# Shaping a nanobody against a homing endonuclease

The target is a homing endonuclease found in metagenomes, or possibly one domain of it. The nanobody's site is a mostly helical surface, with hydrophobic side chains among polar and charged ones.

Target sequence: MERNLETKIVKAALKEAGINCRVGHGKGTSWGWLYVFIDRSTDHDTVLSIVQGVTGRHGNYDGRINIFKDLD

Starting nanobody: QVQLQESGGGLVQAGGSLRLSCAASGRTDDILLDGWFRQAPGKEREFVAAILWITGKTYDADSVKGRFAISRDNAKNTVYLQMNSLKPEDTAVYYCAALAVYTSSGKIKVSRYWGQGTQVTVSS

Here is the predicted structure of the unmutated complex.
Amino acid sequence: MERNLETKIVKAALKEAGINCRVGHGKGTSWGWLYVFIDRSTDHDTVLSIVQGVTGRHGNYDGRINIFKDLD
Amino acid sequence: QVQLQESGGGLVQAGGSLRLSCAASGRTDDILLDGWFRQAPGKEREFVAAILWITGKTYDADSVKGRFAISRDNAKNTVYLQMNSLKPEDTAVYYCAALAVYTSSGKIKVSRYWGQGTQVTVSS
């Protein structure tokens, strides 16, 4: 899946599930990584499961998914 | 669980059209989005199109934008892929997929389901 399209679909899926988020891809040596920023009140494992289901990424180092809890 | 069954594949000349169908059965109420993927021989599976269940918003891969359209019929629990202006490079097995999000015993669970695939062959 292309990077721009992946970002859009992941953001849309999370928003449709009621999750406030920001989604992007890494730069430089982290170019292949998907980054997801969520509210502190949002469950990390729920977000990870949705992202894995949408993208087919496995999470951790194999799937290259990073989830950060920002401000809520 | 969710079962998905594709239909509508076949042989078509370049420039022609086909409409693929994906009928869903089982616990279809929890589907968050549906999608179409394709895999040509010797290549990795490729995203084609997706539709969100609640909003109906669609997303298309650049390779098919303007030629393919995903849609759904909620009454029939069926998702369609209208394929127009077909090219030989569209030859592949087409798979439908569904992503379901539901609560079980107070926990959120996410499952992805796949159909068995339908062959599309575009001759020049």

All structures here are modeled, and every effect on binding is an estimate that no experiment has tested. Residues are numbered sequentially along each chain, without an antibody numbering scheme. Each round mutates the template, meaning the best nanobody so far.

## L52I/R112K

In the nanobody, L52 of CDR2 rests against target A12 and E16, while R112 of CDR3 hydrogen-bonds to the backbone of target G53. What comes of the conservative pair L52I/R112K?

The variant is predicted to bind more weakly, and the starting design remains the template. It cannot be placed reliably on the target, so contacts do not reveal which mutation is responsible.

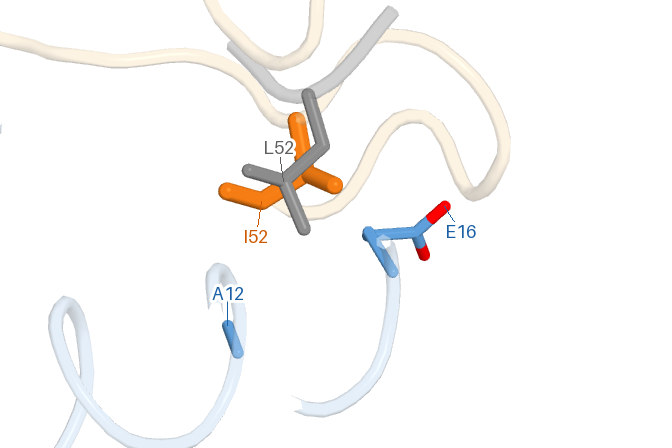
L52I beside target A12 and E16, with the old side chain gray, the new one orange and target residues blue. Only one of the repeated predictions is pictured each time, with dashes for its possible hydrogen bonds; the text goes by what most predictions agree on, which may be fewer bonds.

## Y59L/R112D

CDR2's Y59 lies across target L5, K8, I9 and A12. What if it becomes leucine while binder R112, the partner of target G53, becomes aspartate?

Predicted affinity falls, and neither mutation is kept. The bound arrangement is uncertain. Leucine may cover the helix less well than a broad ring, but the charge reversal could also contribute.

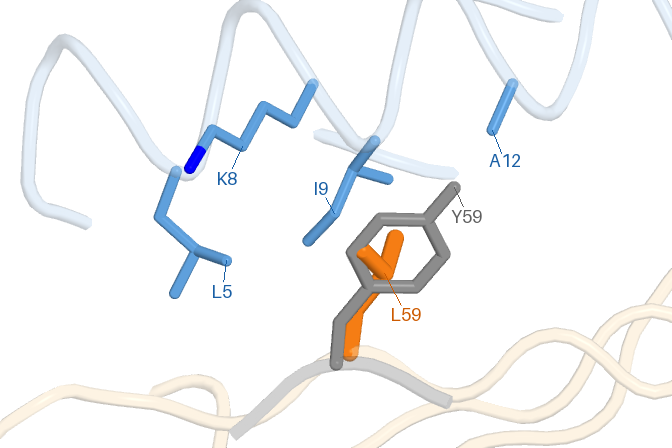
Y59L with target L5, K8, I9 and A12.

## W53S

The bulky W53 in CDR2 only grazes target E16. How does a small, polar serine compare?

The predicted effect is positive, and W53S enters the template. Serine also just brushes E16, so contacts do not explain the gain. Perhaps the loop settles more easily without a large ring that does little at the interface.

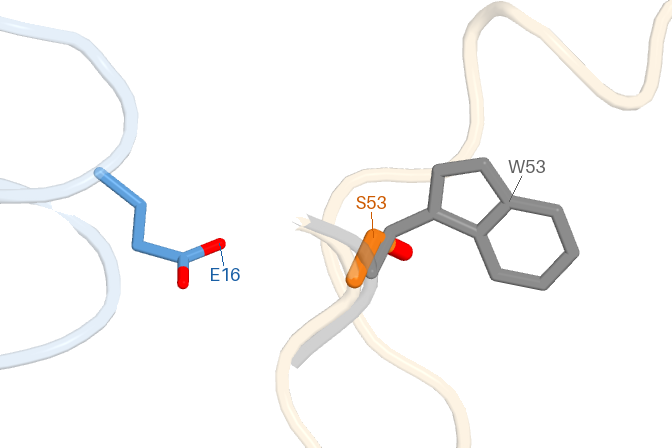
W53S near target E16.

## R112K

Binder R112 donates a hydrogen bond to the backbone of target G53. What does lysine do here as a lone mutation?

Predicted binding is about the same, and the template keeps arginine. Lysine preserves the bond and also leans on G53, suggesting that arginine's particular head group is not required.

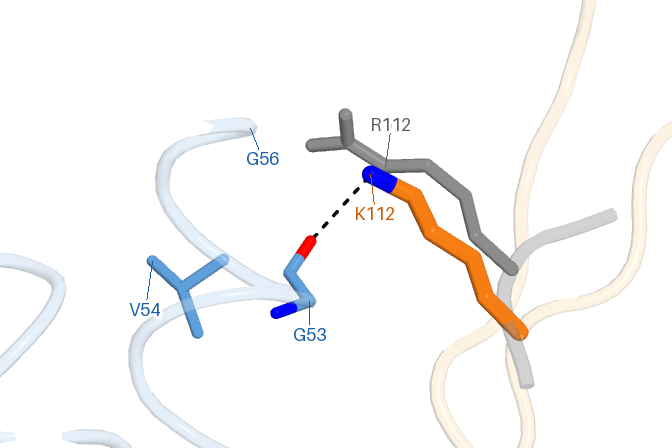
R112K with target G53, V54 and G56.

## L52K/T55Y

Binder L52 touches target A12 and E16, and binder T55 hydrogen-bonds to E16 through both backbone and side chain. How do lysine at 52 and tyrosine at 55 fare?

This is a much poorer predicted binder, and it is set aside. No dependable model of the complex emerges. Lysine might bury a charge where leucine fits, and tyrosine may be too long to replace threonine's hydroxyl, but the two effects cannot be separated.

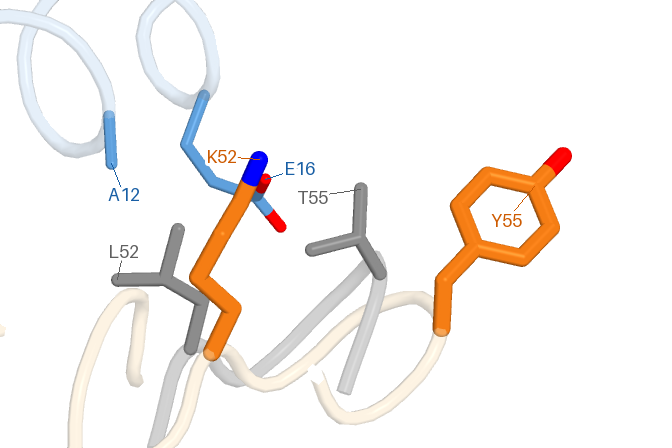
L52K/T55Y beside target A12 and E16.

## L99R

L99 in CDR3 sits against target G53 and V54. What happens with arginine in its place?

Predicted affinity falls sharply, so leucine stays. The variant's position on the target is unresolved. A long, charged side chain probably finds too little room or too few polar partners on this patch.

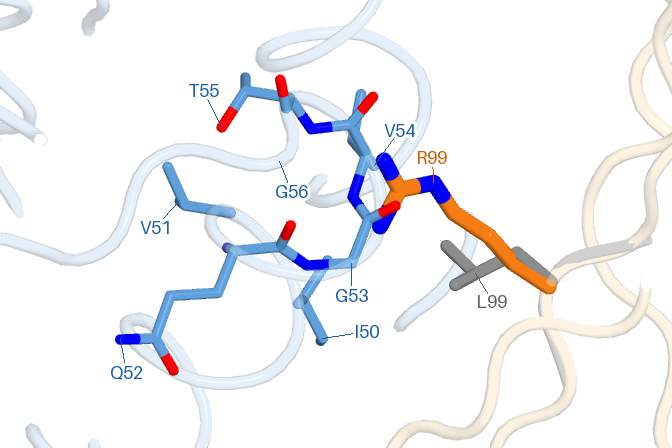
L99R, overlaid on the earlier design's pose, with target residues I50 through G56.

## L33Y/I108L

L33 in CDR1 scarcely reaches target A13 and V54, and I108 in CDR3 contacts target T46. What follows from L33Y/I108L?

The design is predicted to bind much more tightly, and both mutations are carried forward. Y33 meets target I9 and V54 and hydrogen-bonds to the V54 backbone. L108 touches target I19 and T46, with a backbone hydrogen bond to T46.

Elsewhere, framework F37 gains contact with target T55 and G56, and binder L52 with target A13. Binder Y59 loses target A12, while binder L99 loses its contact with target G53 and R112 its hydrogen bond there. Better filling of the hydrophobic surface plausibly outweighs these losses, although this round credits neither mutation alone.

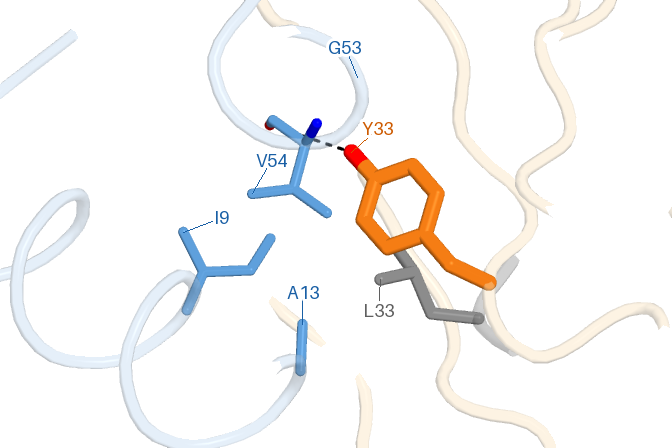
L33Y among target I9, A13, G53 and V54.

## L108W/V110F

In CDR3, L108 lies against target I19 and T46, and V110 against target T46, S49 and I50. What is the effect of making both aromatic?

The predicted effect is strongly negative, and the template is unchanged. With no trustworthy bound structure, the cause is a guess: one or both rings may be too large for spaces that suit leucine and valine.

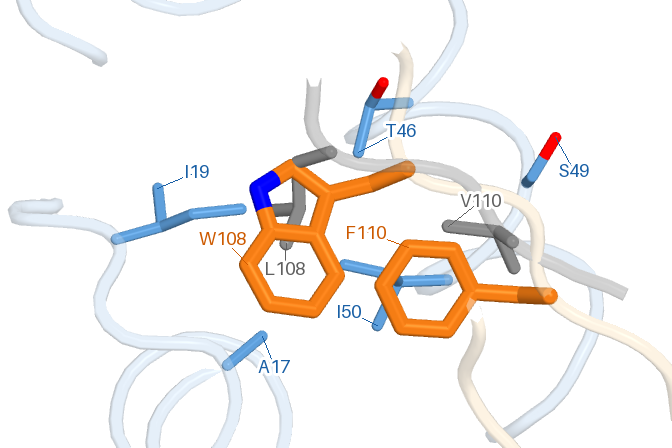
L108W/V110F with target A17, I19, T46, S49 and I50.

## Y33A/L52F

Binder Y33 spans target I9 and V54, and binder L52 covers target A12, A13 and E16. What if position 33 loses its ring and position 52 acquires one?

The variant is predicted to bind worse and is dropped. A33 makes no lasting contact, F52 keeps leucine's partners, and the nanobody shifts. Binder L32 loses target A17, and F37 loses target T55 and G56, while binder S53, Y59 and L99 pick up contacts with target E16, A12 and G53, respectively. A gap left by tyrosine is a likely cause, though F52 may share the blame.

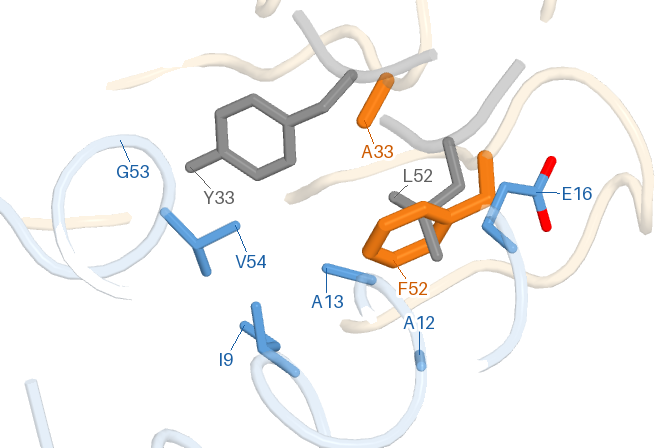
Y33A/L52F with target I9, A12, A13, E16, G53 and V54.

## Y33I

Besides touching target I9 and V54, binder Y33 hydrogen-bonds to the V54 backbone. How does isoleucine perform there?

It makes a poorer predicted binder, so tyrosine remains. I33 still reaches I9 and V54 but forms no hydrogen bond. Binder F37 parts from target T55 and G56, and binder L52 from target A13, which suggests that the ring helps seat the surrounding interface.

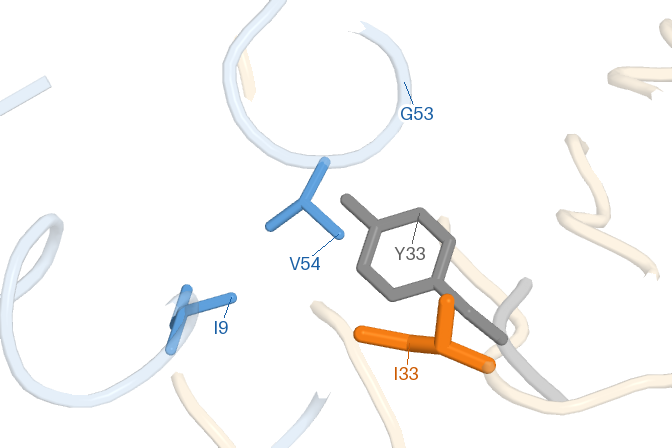
Y33I beside target I9, G53 and V54.

## R112L

In the current template, R112 hydrogen-bonds to target S49 and Q52 and lies along Q52 and G53. What does a nonpolar leucine change?

Predicted affinity holds roughly steady, and arginine is retained. L112 touches only G53, and binder Y33 loses contact with target I9. Arginine's hydrogen bonds seem to add little, perhaps because water competes for them.

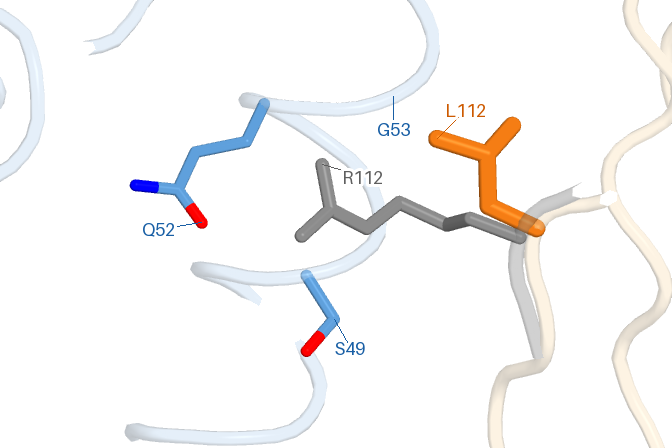
R112L with target S49, Q52 and G53.

## L52I

Binder L52 nestles against target A12, A13 and E16. What happens when its isomer, isoleucine, is the only change?

The nanobody is predicted to bind far more weakly, and L52 stays. I52 keeps A12 and E16 but misses A13. Binder T55 also loses its hydrogen bonds to target E16, and binder Y33 its contact with target I9. Branching closer to the backbone probably disturbs how CDR2 sits on the helix.

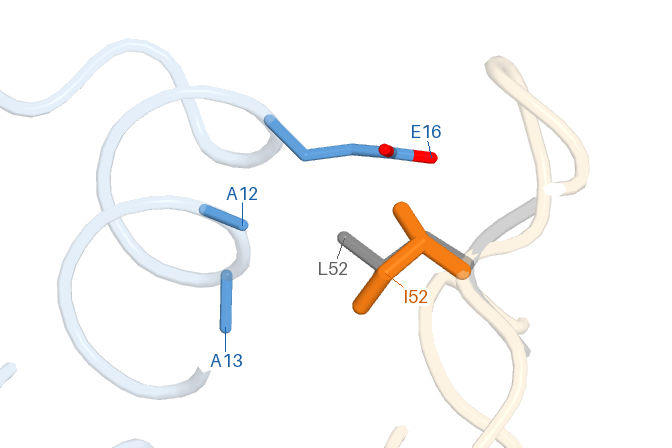
L52I against target A12, A13 and E16.

## I54K

I54 in CDR2 touches target E16 and hydrogen-bonds to it through the backbone. How does lysine compare?

Predicted affinity rises greatly, and I54K joins the template. K54 makes the same contacts, so they do not account for the gain. A positive charge near the acidic E16 may help, as may removing an exposed hydrophobic group, but no salt bridge is seen.

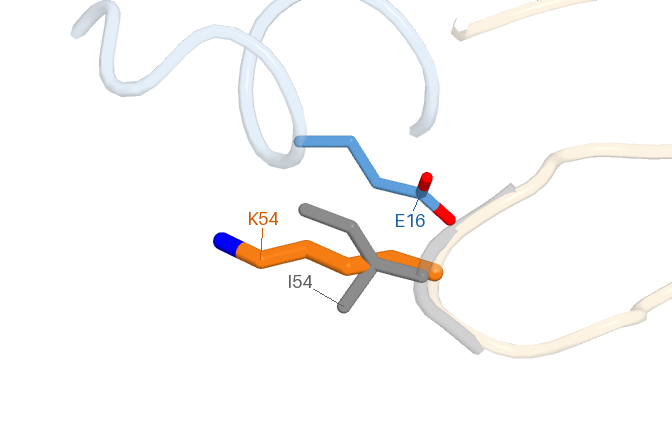
I54K next to target E16.

## V101L/V110G

CDR3's V101 touches target I50, and its V110 rests on target T46, S49 and I50. What results from lengthening the first side chain and removing the second?

The predicted effect is negative, and both valines stay. L101 adds target A17, while G110 makes only a backbone hydrogen bond to S49. Binder K107 gains a salt bridge with target D43, and binder L99 reaches target G53. However, binder L32 loses target A17, and F37 loses target T55 and G56. Lost packing and a more flexible loop may outweigh the additions, though neither mutation is tested alone.

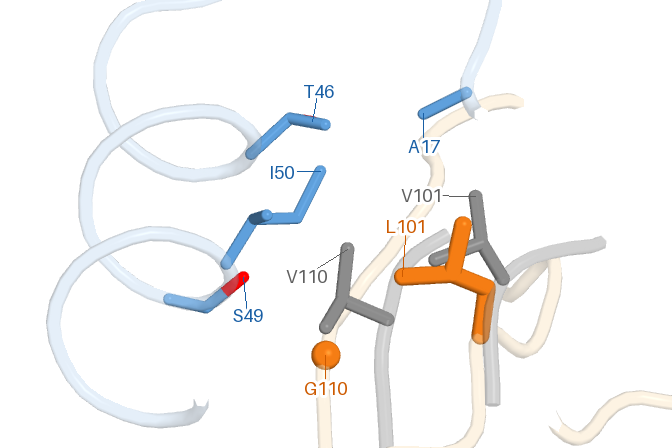
V101L/V110G with target A17, T46, S49 and I50.

## L99F

Binder L99 now lies against target I50. What does phenylalanine, also hydrophobic but larger, do here?

The variant is predicted to bind much worse and is discarded. F99 touches I50 and G53, while binder R112 loses its hydrogen bond to target Q52. These small changes hardly explain so large a drop, but together with L99R they suggest that space is tight.

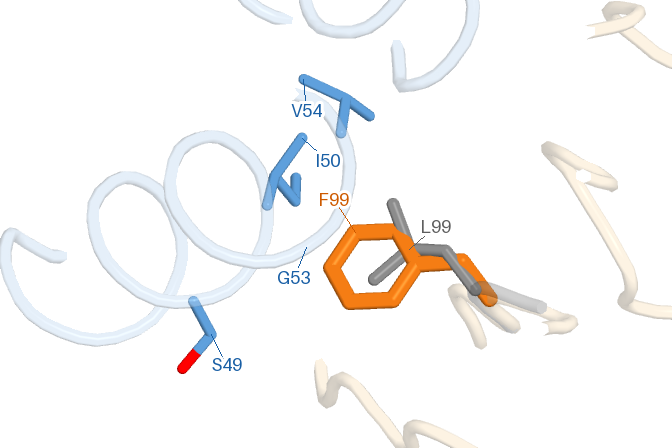
L99F among target S49, I50, G53 and V54.

## Y33F

Binder Y33 contacts target I9 and V54 and hydrogen-bonds to the backbone of the latter. What happens when its hydroxyl is removed?

Predicted binding is essentially unchanged, and the template keeps tyrosine. F33 touches both residues without the hydrogen bond. Set beside Y33I, this implies that the aromatic ring matters more than the hydroxyl.

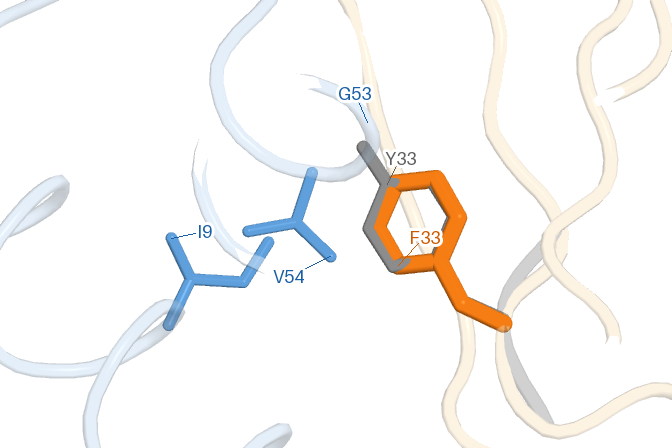
Y33F with target I9, G53 and V54.

## L32I/R112G

CDR1's L32 covers target A13, E16 and A17, while binder R112 bonds to target Q52 and touches G53. How does L32I/R112G fare?

Predicted affinity falls steeply, and the template stands. I32 only skims leucine's partners, and G112 has no stable contact. Binder L52 loses target A13, although binder S53 gains a backbone hydrogen bond to target E16 and V101 reaches target A17. Since position 112 tolerates lysine and leucine, looser packing at 32 is a reasonable suspect, but glycine could also unsettle CDR3.

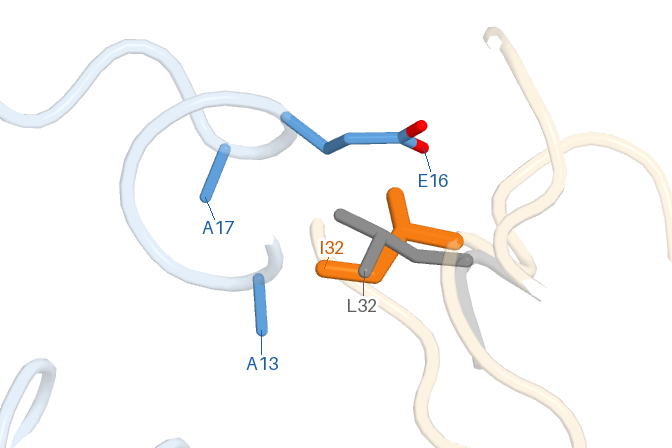
L32I beside target A13, E16 and A17.

## The final design: L33Y/W53S/I54K/I108L

The best design is the template formed when I54K is added. It is a far better predicted binder than the start, and its interface is modeled with confidence.

Final sequence: QVQLQESGGGLVQAGGSLRLSCAASGRTDDILYDGWFRQAPGKEREFVAAILSKTGKTYDADSVKGRFAISRDNAKNTVYLQMNSLKPEDTAVYYCAALAVYTSSGKLKVSRYWGQGTQVTVSS

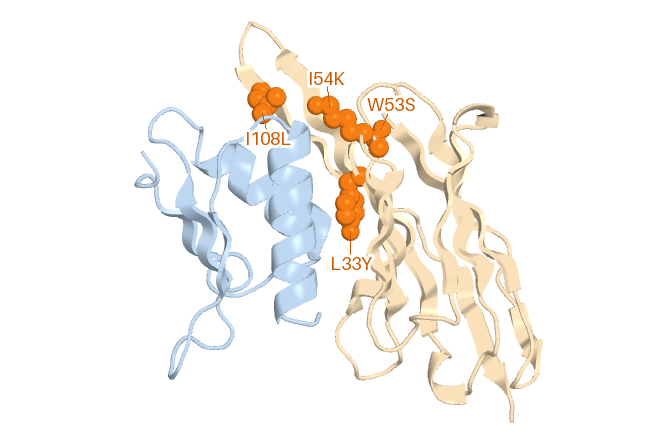
The whole final complex, with the target pale blue, the binder pale orange and side chains that differ from the start as orange spheres.

## What this target wants from a binder

The predictions favor closely fitted hydrophobic side chains. An aromatic ring at binder position 33, tyrosine or phenylalanine, bridges target I9 and V54. Leucines at 32 and 52 suit the helix around target A13, while CDR3's L99, V101, L108 and V110 cover the patch around target T46 and I50. Binder Y59 and F47 lie over target L5 and I9, and F37 meets target T55 and G56, though none of these is tested alone.

Target E16 is the main polar anchor, held by hydrogen bonds from binder K54 and T55. Here the predictions prefer serine to tryptophan at 53 and lysine to isoleucine at 54. Binder position 112 is more permissive, accepting arginine, lysine or leucine.

The models argue against isoleucine at binder position 33 or 52, and against arginine or phenylalanine at 99. Paired mutations give less certain warnings against isoleucine at 32, leucine at 59, lysine at 52 with tyrosine at 55, aromatic rings at 108 and 110, and glycine at 110 or 112.